A minibinder against an actinomycete helix-turn-helix transcriptional regulator

The starting design, an 81-residue minibinder, lay along an exposed strand of its target, a helix-turn-helix transcriptional regulator from Actinomycetes.

Target sequence: MTEHEPTVDERLAALEEAIAELSTRRVAEPSSDPGDDQFWIVNELERQDLEVVTFAGRLEVPDAGPVHWQYGQGAAELAERDWSELAATMDALAHPVRLRLVQLVHCGVRTTAELQQQEGLGTTGQLHHHLRQLVAAGWLTSPRRGHYEVPATRVVPLLTIMLAATH

Starting design: RRRRDSDSIFRVGLIPRDPDSDDPVRLVLILEIREGGDRRVHEMVASVDEVEAQLRAELAEASPLIRLFLRSAIYALRDYR

Predicted structure:
């Protein structure tokens, strides 16, 4: 006869450990509102058997304050779009200098003068060329001469692209 | 123009306006919903209560997917109150 049953003391200790672990998980528990679960969107999609690709962001954007952005599309519809139509938008970001420029502008380095002081951005003429390409594609806007920002409507999409490209 | 599939696009942006004011915050709402070929776009600058009313007005006829995102956006309004 193989004895697999734990003693009462062993079961009590295991229960006490499990209770302690659950209590630790709840120490910094947010509101009990179901909307505060960090995975509630994905759980709801699964519950309704929905095939969607979606992203969302909530962050402080300089000069715009706390921004909230959500975008979702049915997975089948997304797969059936003509992806070649996205090439120009993607091409505007597909350069080491332009990625660095967008990163700098996103992080608060916003004037042509400030950008010109950064290393590794090429000549002044090359810098202006890169900035024009980013503006034409809508990744940057120039609210006034010599000033750049990432439009508040494009911040979360931009970061989502960077996040997805990271793995 | 009649569609049979359940195609959906949902886009919502909440962007505060006038961040330096002591007054209640105003929001830029950017809302785009597309379902079965029907497309609705709302771009407005309004009080938080007015934005909530617009989002709730969309709930009444929303599909389950769109309703999920609308509820999430309504919940996010607490960040601005």

The binder's first strand extended the target's sheet, its Phe10, Val12 and Leu14 forming backbone hydrogen bonds with target Gly72, Gln70 and His68. Its second helix reached from target Trp40 and Leu50 to Arg58 and Pro66. All structures and effects on binding described here were computed, and none was measured.

The first design was D7E/L14V. Binder Asp7 had sat near the like-charged target Glu77, and Leu14 against target His68. The pair was predicted to impair binding, and no reliable pose emerged. Glutamate retained the charge while valine shortened the side chain, but their effects could not be separated.

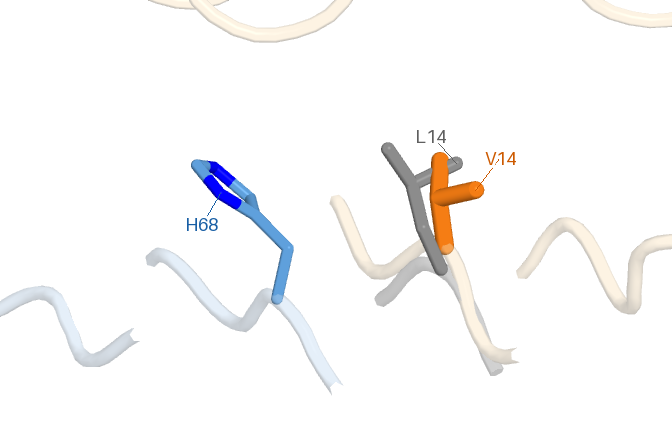
L14V near target His68, with the variant overlaid on the earlier pose, the old side chain gray, the new one orange and target residues blue. Throughout, dashed lines are the polar contacts of just the one model drawn; the description keeps to bonds found in a majority of the models.

Y75H replaced a tyrosine in the binder's second helix that had no consistent target contact. Predicted affinity was essentially unchanged. Histidine found no partner either, and binder Leu68 lost touch with target Trp40. The starting design remained the working design.

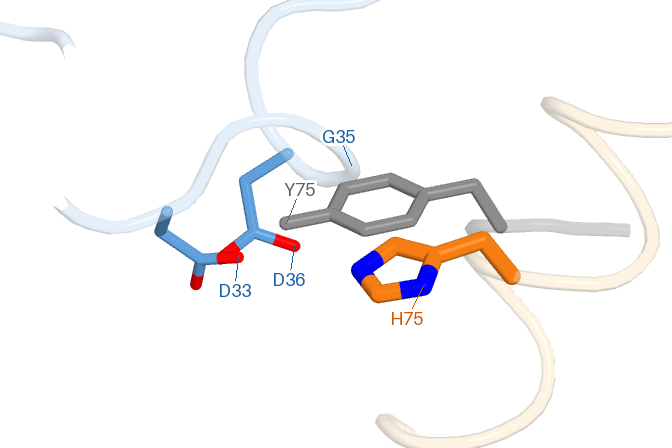
Y75H with target Asp33, Gly35 and Asp36.

R71D/Y80H altered the same helix. Binder Arg71 had no lasting partner, whereas Tyr80 rested on target Pro66 and hydrogen-bonded to its backbone. The modelled interface deteriorated sharply, leaving the pose uncertain. Histidine may have been too short for that bond, though the charge reversal could also have mattered.

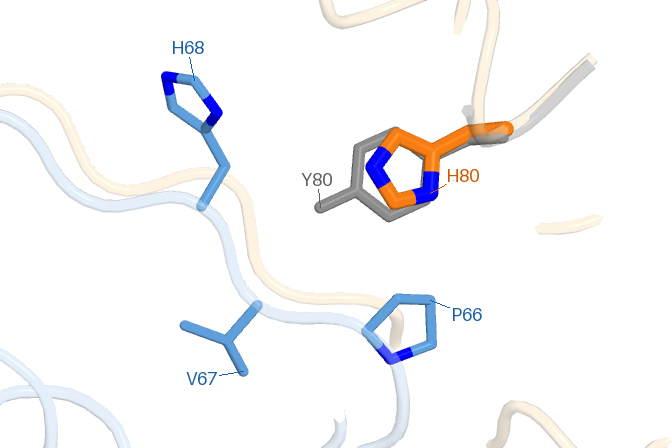
Y80H, overlaid on the earlier pose, with target Pro66, Val67 and His68.

In V12F/R34D, the binder gave up Val12, which lay against target Gln70, and Arg34, which formed a salt bridge with target Glu77. Predicted affinity was lower, and the binder could not be placed with confidence. Crowding by phenylalanine and repulsion between aspartate and glutamate were both plausible causes.

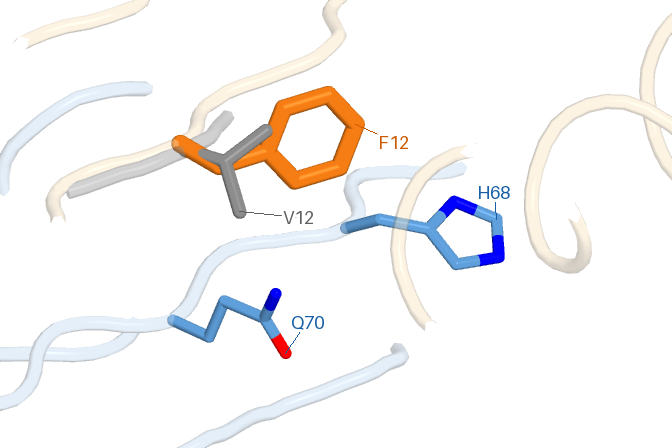
V12F with target His68 and Gln70.

S8L changed a binder loop residue whose backbone bonded to target Gly74 and Glu77. It was predicted to improve binding and entered the working design. Leu8 kept only the Gly74 bond, but the pose shifted: binder Pro64 met target Gln48, and binder Phe69 engaged target Gln70. The gain probably came from this reseating.

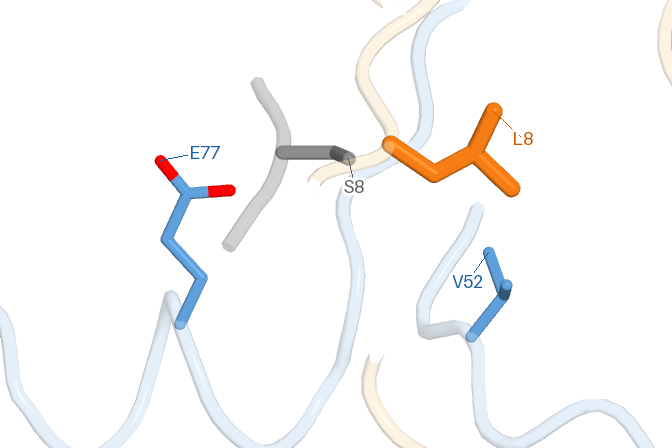
S8L with target Val52 and Glu77.

Next came D7E/D79Q. Binder Asp7 still lay near target Glu77, and Asp79 formed a salt bridge with target Arg58. The substitutions were predicted to diminish binding greatly, and no dependable pose was found. Neutral glutamine could not preserve the ion pair, but D7E may have shared responsibility.

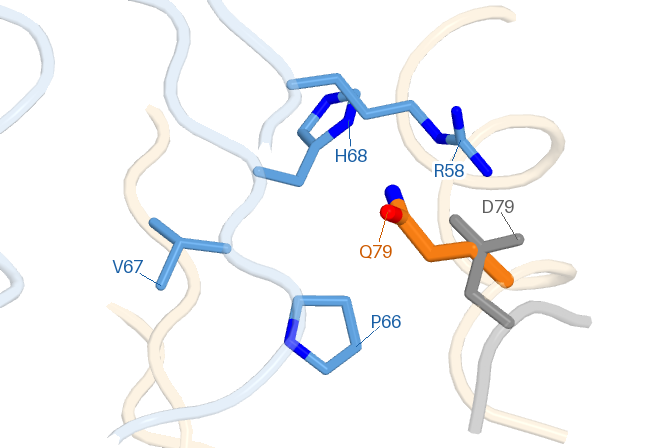
D79Q, overlaid on the earlier pose, with target Arg58, Pro66, Val67 and His68.

S6D/F10Y/I15Y spanned the binder's opening loop and first strand. Ser6 had grazed target Gly74, Phe10 had leaned on target Gln70, and Ile15 had touched target Val67, Ala152 and Thr153. The modelled interface improved markedly, and all three substitutions were carried forward. Binder Tyr10 hydrogen-bonded to target Thr54 and lay against Tyr71 and Gly72, Tyr15 kept isoleucine's partners, and Asp6 only brushed the target. As the pose shifted, binder Arg3 reached target Asp49 and Glu51, and Asp7 moved away from Glu77. The new polar contacts probably helped, though this design could not apportion the credit.

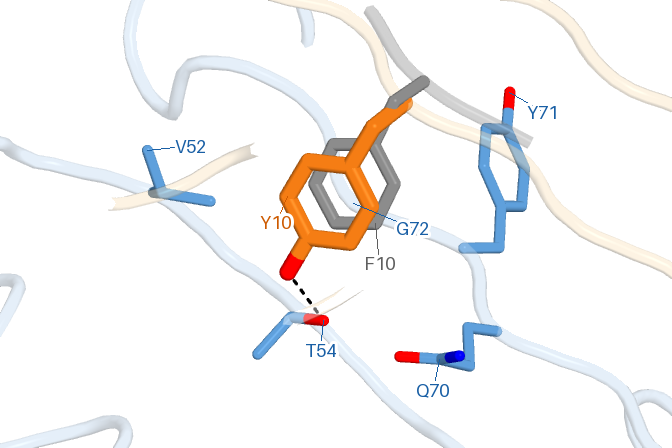
F10Y with target Val52, Thr54, Gln70, Tyr71 and Gly72.

R4T replaced a binder arginine that bonded to the backbone of target Gln48 and lay against Leu50. It was predicted to impair binding. Threonine made no stable contact, and neighbouring Arg3 lost its hold on target Asp49 and Glu51, suggesting that the long side chain had helped to moor the loop.

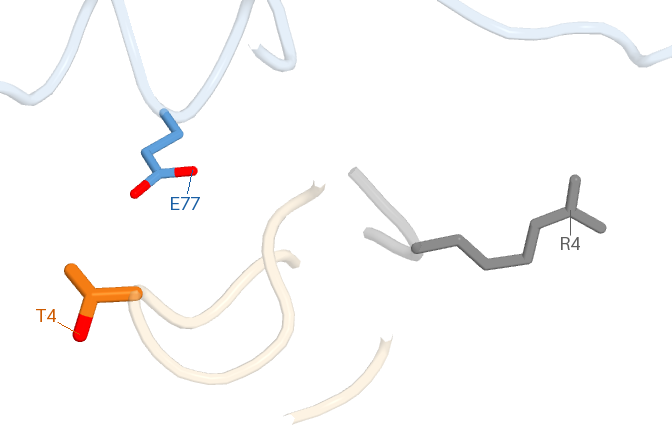
R4T with target Glu77, the old binder overlaid on the new pose.

G13W/F69Y enlarged two binder residues: Gly13, which skimmed target His68 and Trp69, and Phe69, which touched target Ile41 and Gln70. Predicted affinity was much lower, with no trustworthy pose. Tryptophan may have overcrowded the paired strands, although the added hydroxyl at position 69 could not be excluded as a cause.

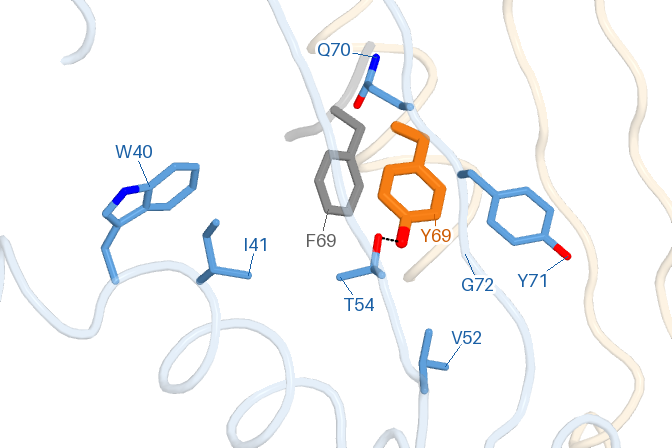
F69Y with nearby target residues including Trp40, Ile41, Thr54 and Gln70.

Y10L removed the binder ring that lay against target Tyr71 and Gly72 and bonded to Thr54. The modelled interface deteriorated. Leucine kept only the backbone bond to Gly72, and binder Asp7 returned to the vicinity of target Glu77. Tyrosine apparently supplied a flat surface and a hydroxyl that leucine could not replace.

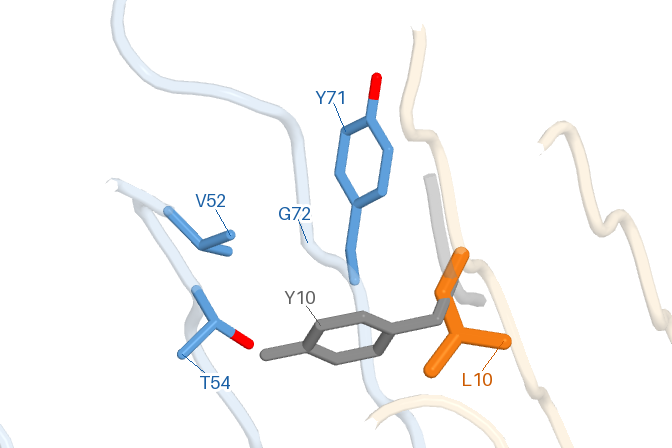
Y10L with target Val52, Thr54, Tyr71 and Gly72.

L14H exchanged the binder leucine beside target His68 for a polar ring. This was predicted to diminish binding severely. His14 retained both backbone and side-chain contact with His68, but binder Tyr80 lost its bond to target Pro66. Histidine may have disturbed the seating of the helix, though the contacts hardly explained so large an effect.

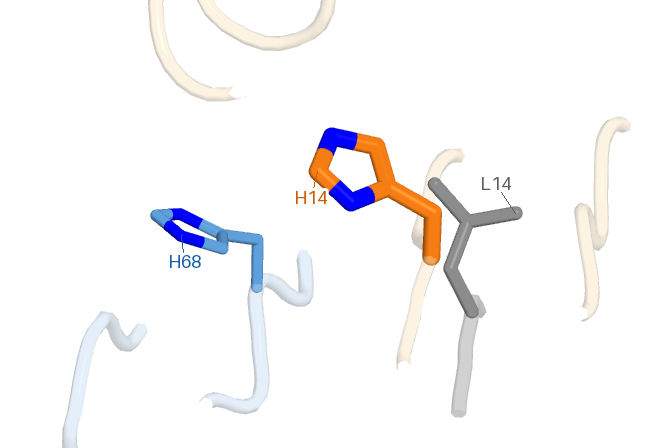
L14H with target His68.

F69H/Y75A returned to the binder's second helix, where Phe69 touched target Ile41 and Gln70 and Tyr75 had no regular partner. Predicted affinity was higher, and both substitutions joined the working design. His69 left Ile41 but added a side-chain hydrogen bond to Gln70, while Ala75 stayed unengaged. Binder Tyr10 also gained contact with target Val52, and binder Pro64 with target Gln48. A polar ring plausibly suited the glutamine, but its contribution was not isolated.

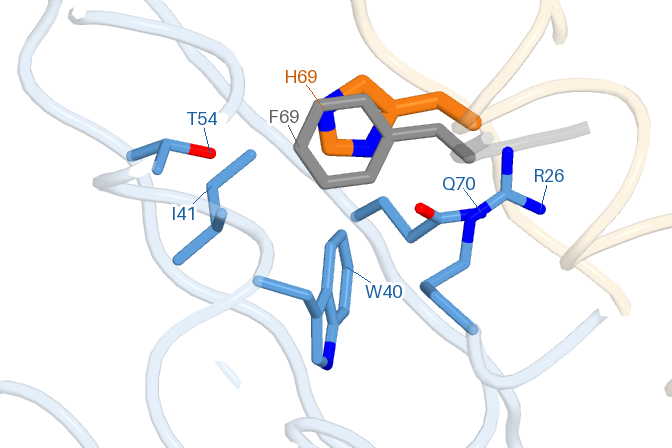
F69H with target Arg26, Trp40, Ile41, Thr54 and Gln70.

Y80L replaced the binder tyrosine that covered target Pro66 and now bonded to the backbones of both Pro66 and His68. The modelled interface deteriorated substantially. Leucine still touched Pro66 but made neither bond, and binder Leu14 lost its side-chain contact with His68. Hydrophobic contact alone seemed insufficient without the hydroxyl and its long reach.

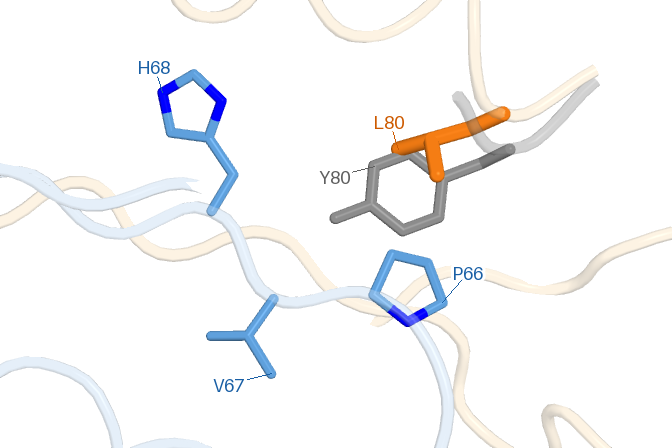
Y80L with target Pro66, Val67 and His68.

D5T/Y15P/L65Q changed three separate binder sites. Asp5 had engaged target Leu50 and Glu51, Tyr15 target Val67, Ala152 and Thr153, and Leu65 target Leu45 and Leu50. The combination was predicted to impair binding heavily, and the pose became unreliable. Proline can disrupt a strand and glutamine is a poor match for a leucine patch, but no single cause could be assigned.

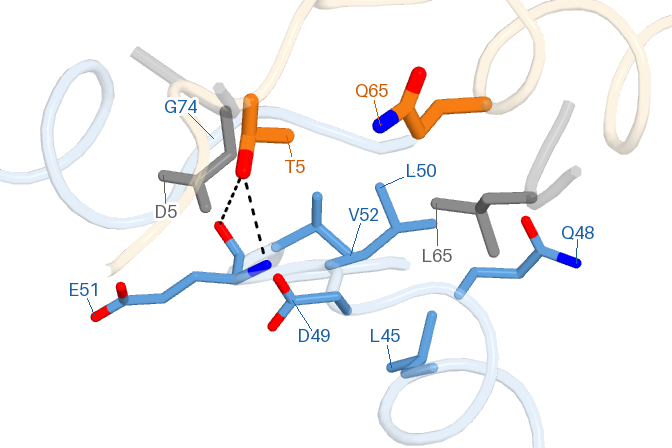
D5T and L65Q with nearby target residues including Leu45, Gln48, Asp49, Leu50 and Glu51.

R3N removed the binder arginine that formed salt bridges with target Asp49 and Glu51. Predicted affinity fell. Asparagine held no consistent contact, binder Arg4 released target Gln48 and Leu50, and binder Asp5 lost some contact with Glu51. The positive charge had probably secured the whole segment to this acidic loop.

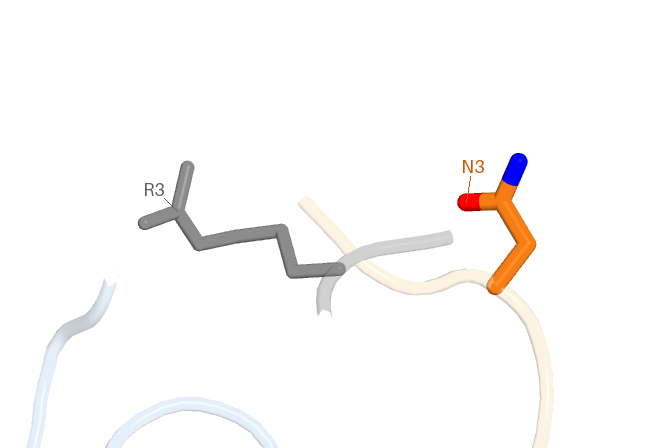
R3N with the old binder overlaid on the new pose and no target residue near enough to be drawn.

The best design overall therefore carried S6D/S8L/F10Y/I15Y/F69H/Y75A. Its interface was modelled with confidence, and its predicted affinity was far higher than that of the starting design.

Final design: RRRRDDDLIYRVGLYPRDPDSDDPVRLVLILEIREGGDRRVHEMVASVDEVEAQLRAELAEASPLIRLHLRSAIAALRDYR

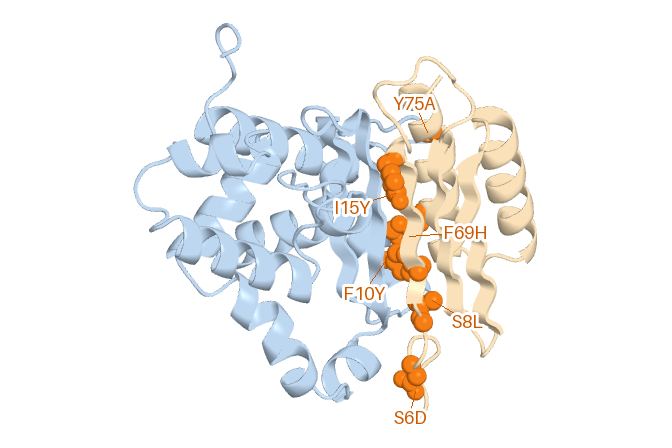
The final complex, with the target pale blue, the binder pale orange and side chains that differ from the start as orange spheres.

For this target, the predictions favored a binder strand paired with target His68 to Gly74 and supported by a loop and a helix. The clearest preferences in the binder were tyrosine at positions 10 and 80, to bond with target Thr54 and the backbone around Pro66; leucine at 14, beside target His68; and arginine at 3 and 4, along the target's Gln48 to Glu51 stretch. Leucine at binder position 8 helped, apparently indirectly. Evidence from combined substitutions, which was less certain, supported binder Tyr15 against target Val67, His69 beside target Gln70, a hydrophobic residue at 65, and salt bridges from binder Arg34 and Asp79 to target Glu77 and Arg58. The predictions argued against trading tyrosine 10 or 80 for leucine, replacing the loop arginines with short neutral residues or placing histidine at 14, and more tentatively against bulk at 12 or 13 and proline at 15.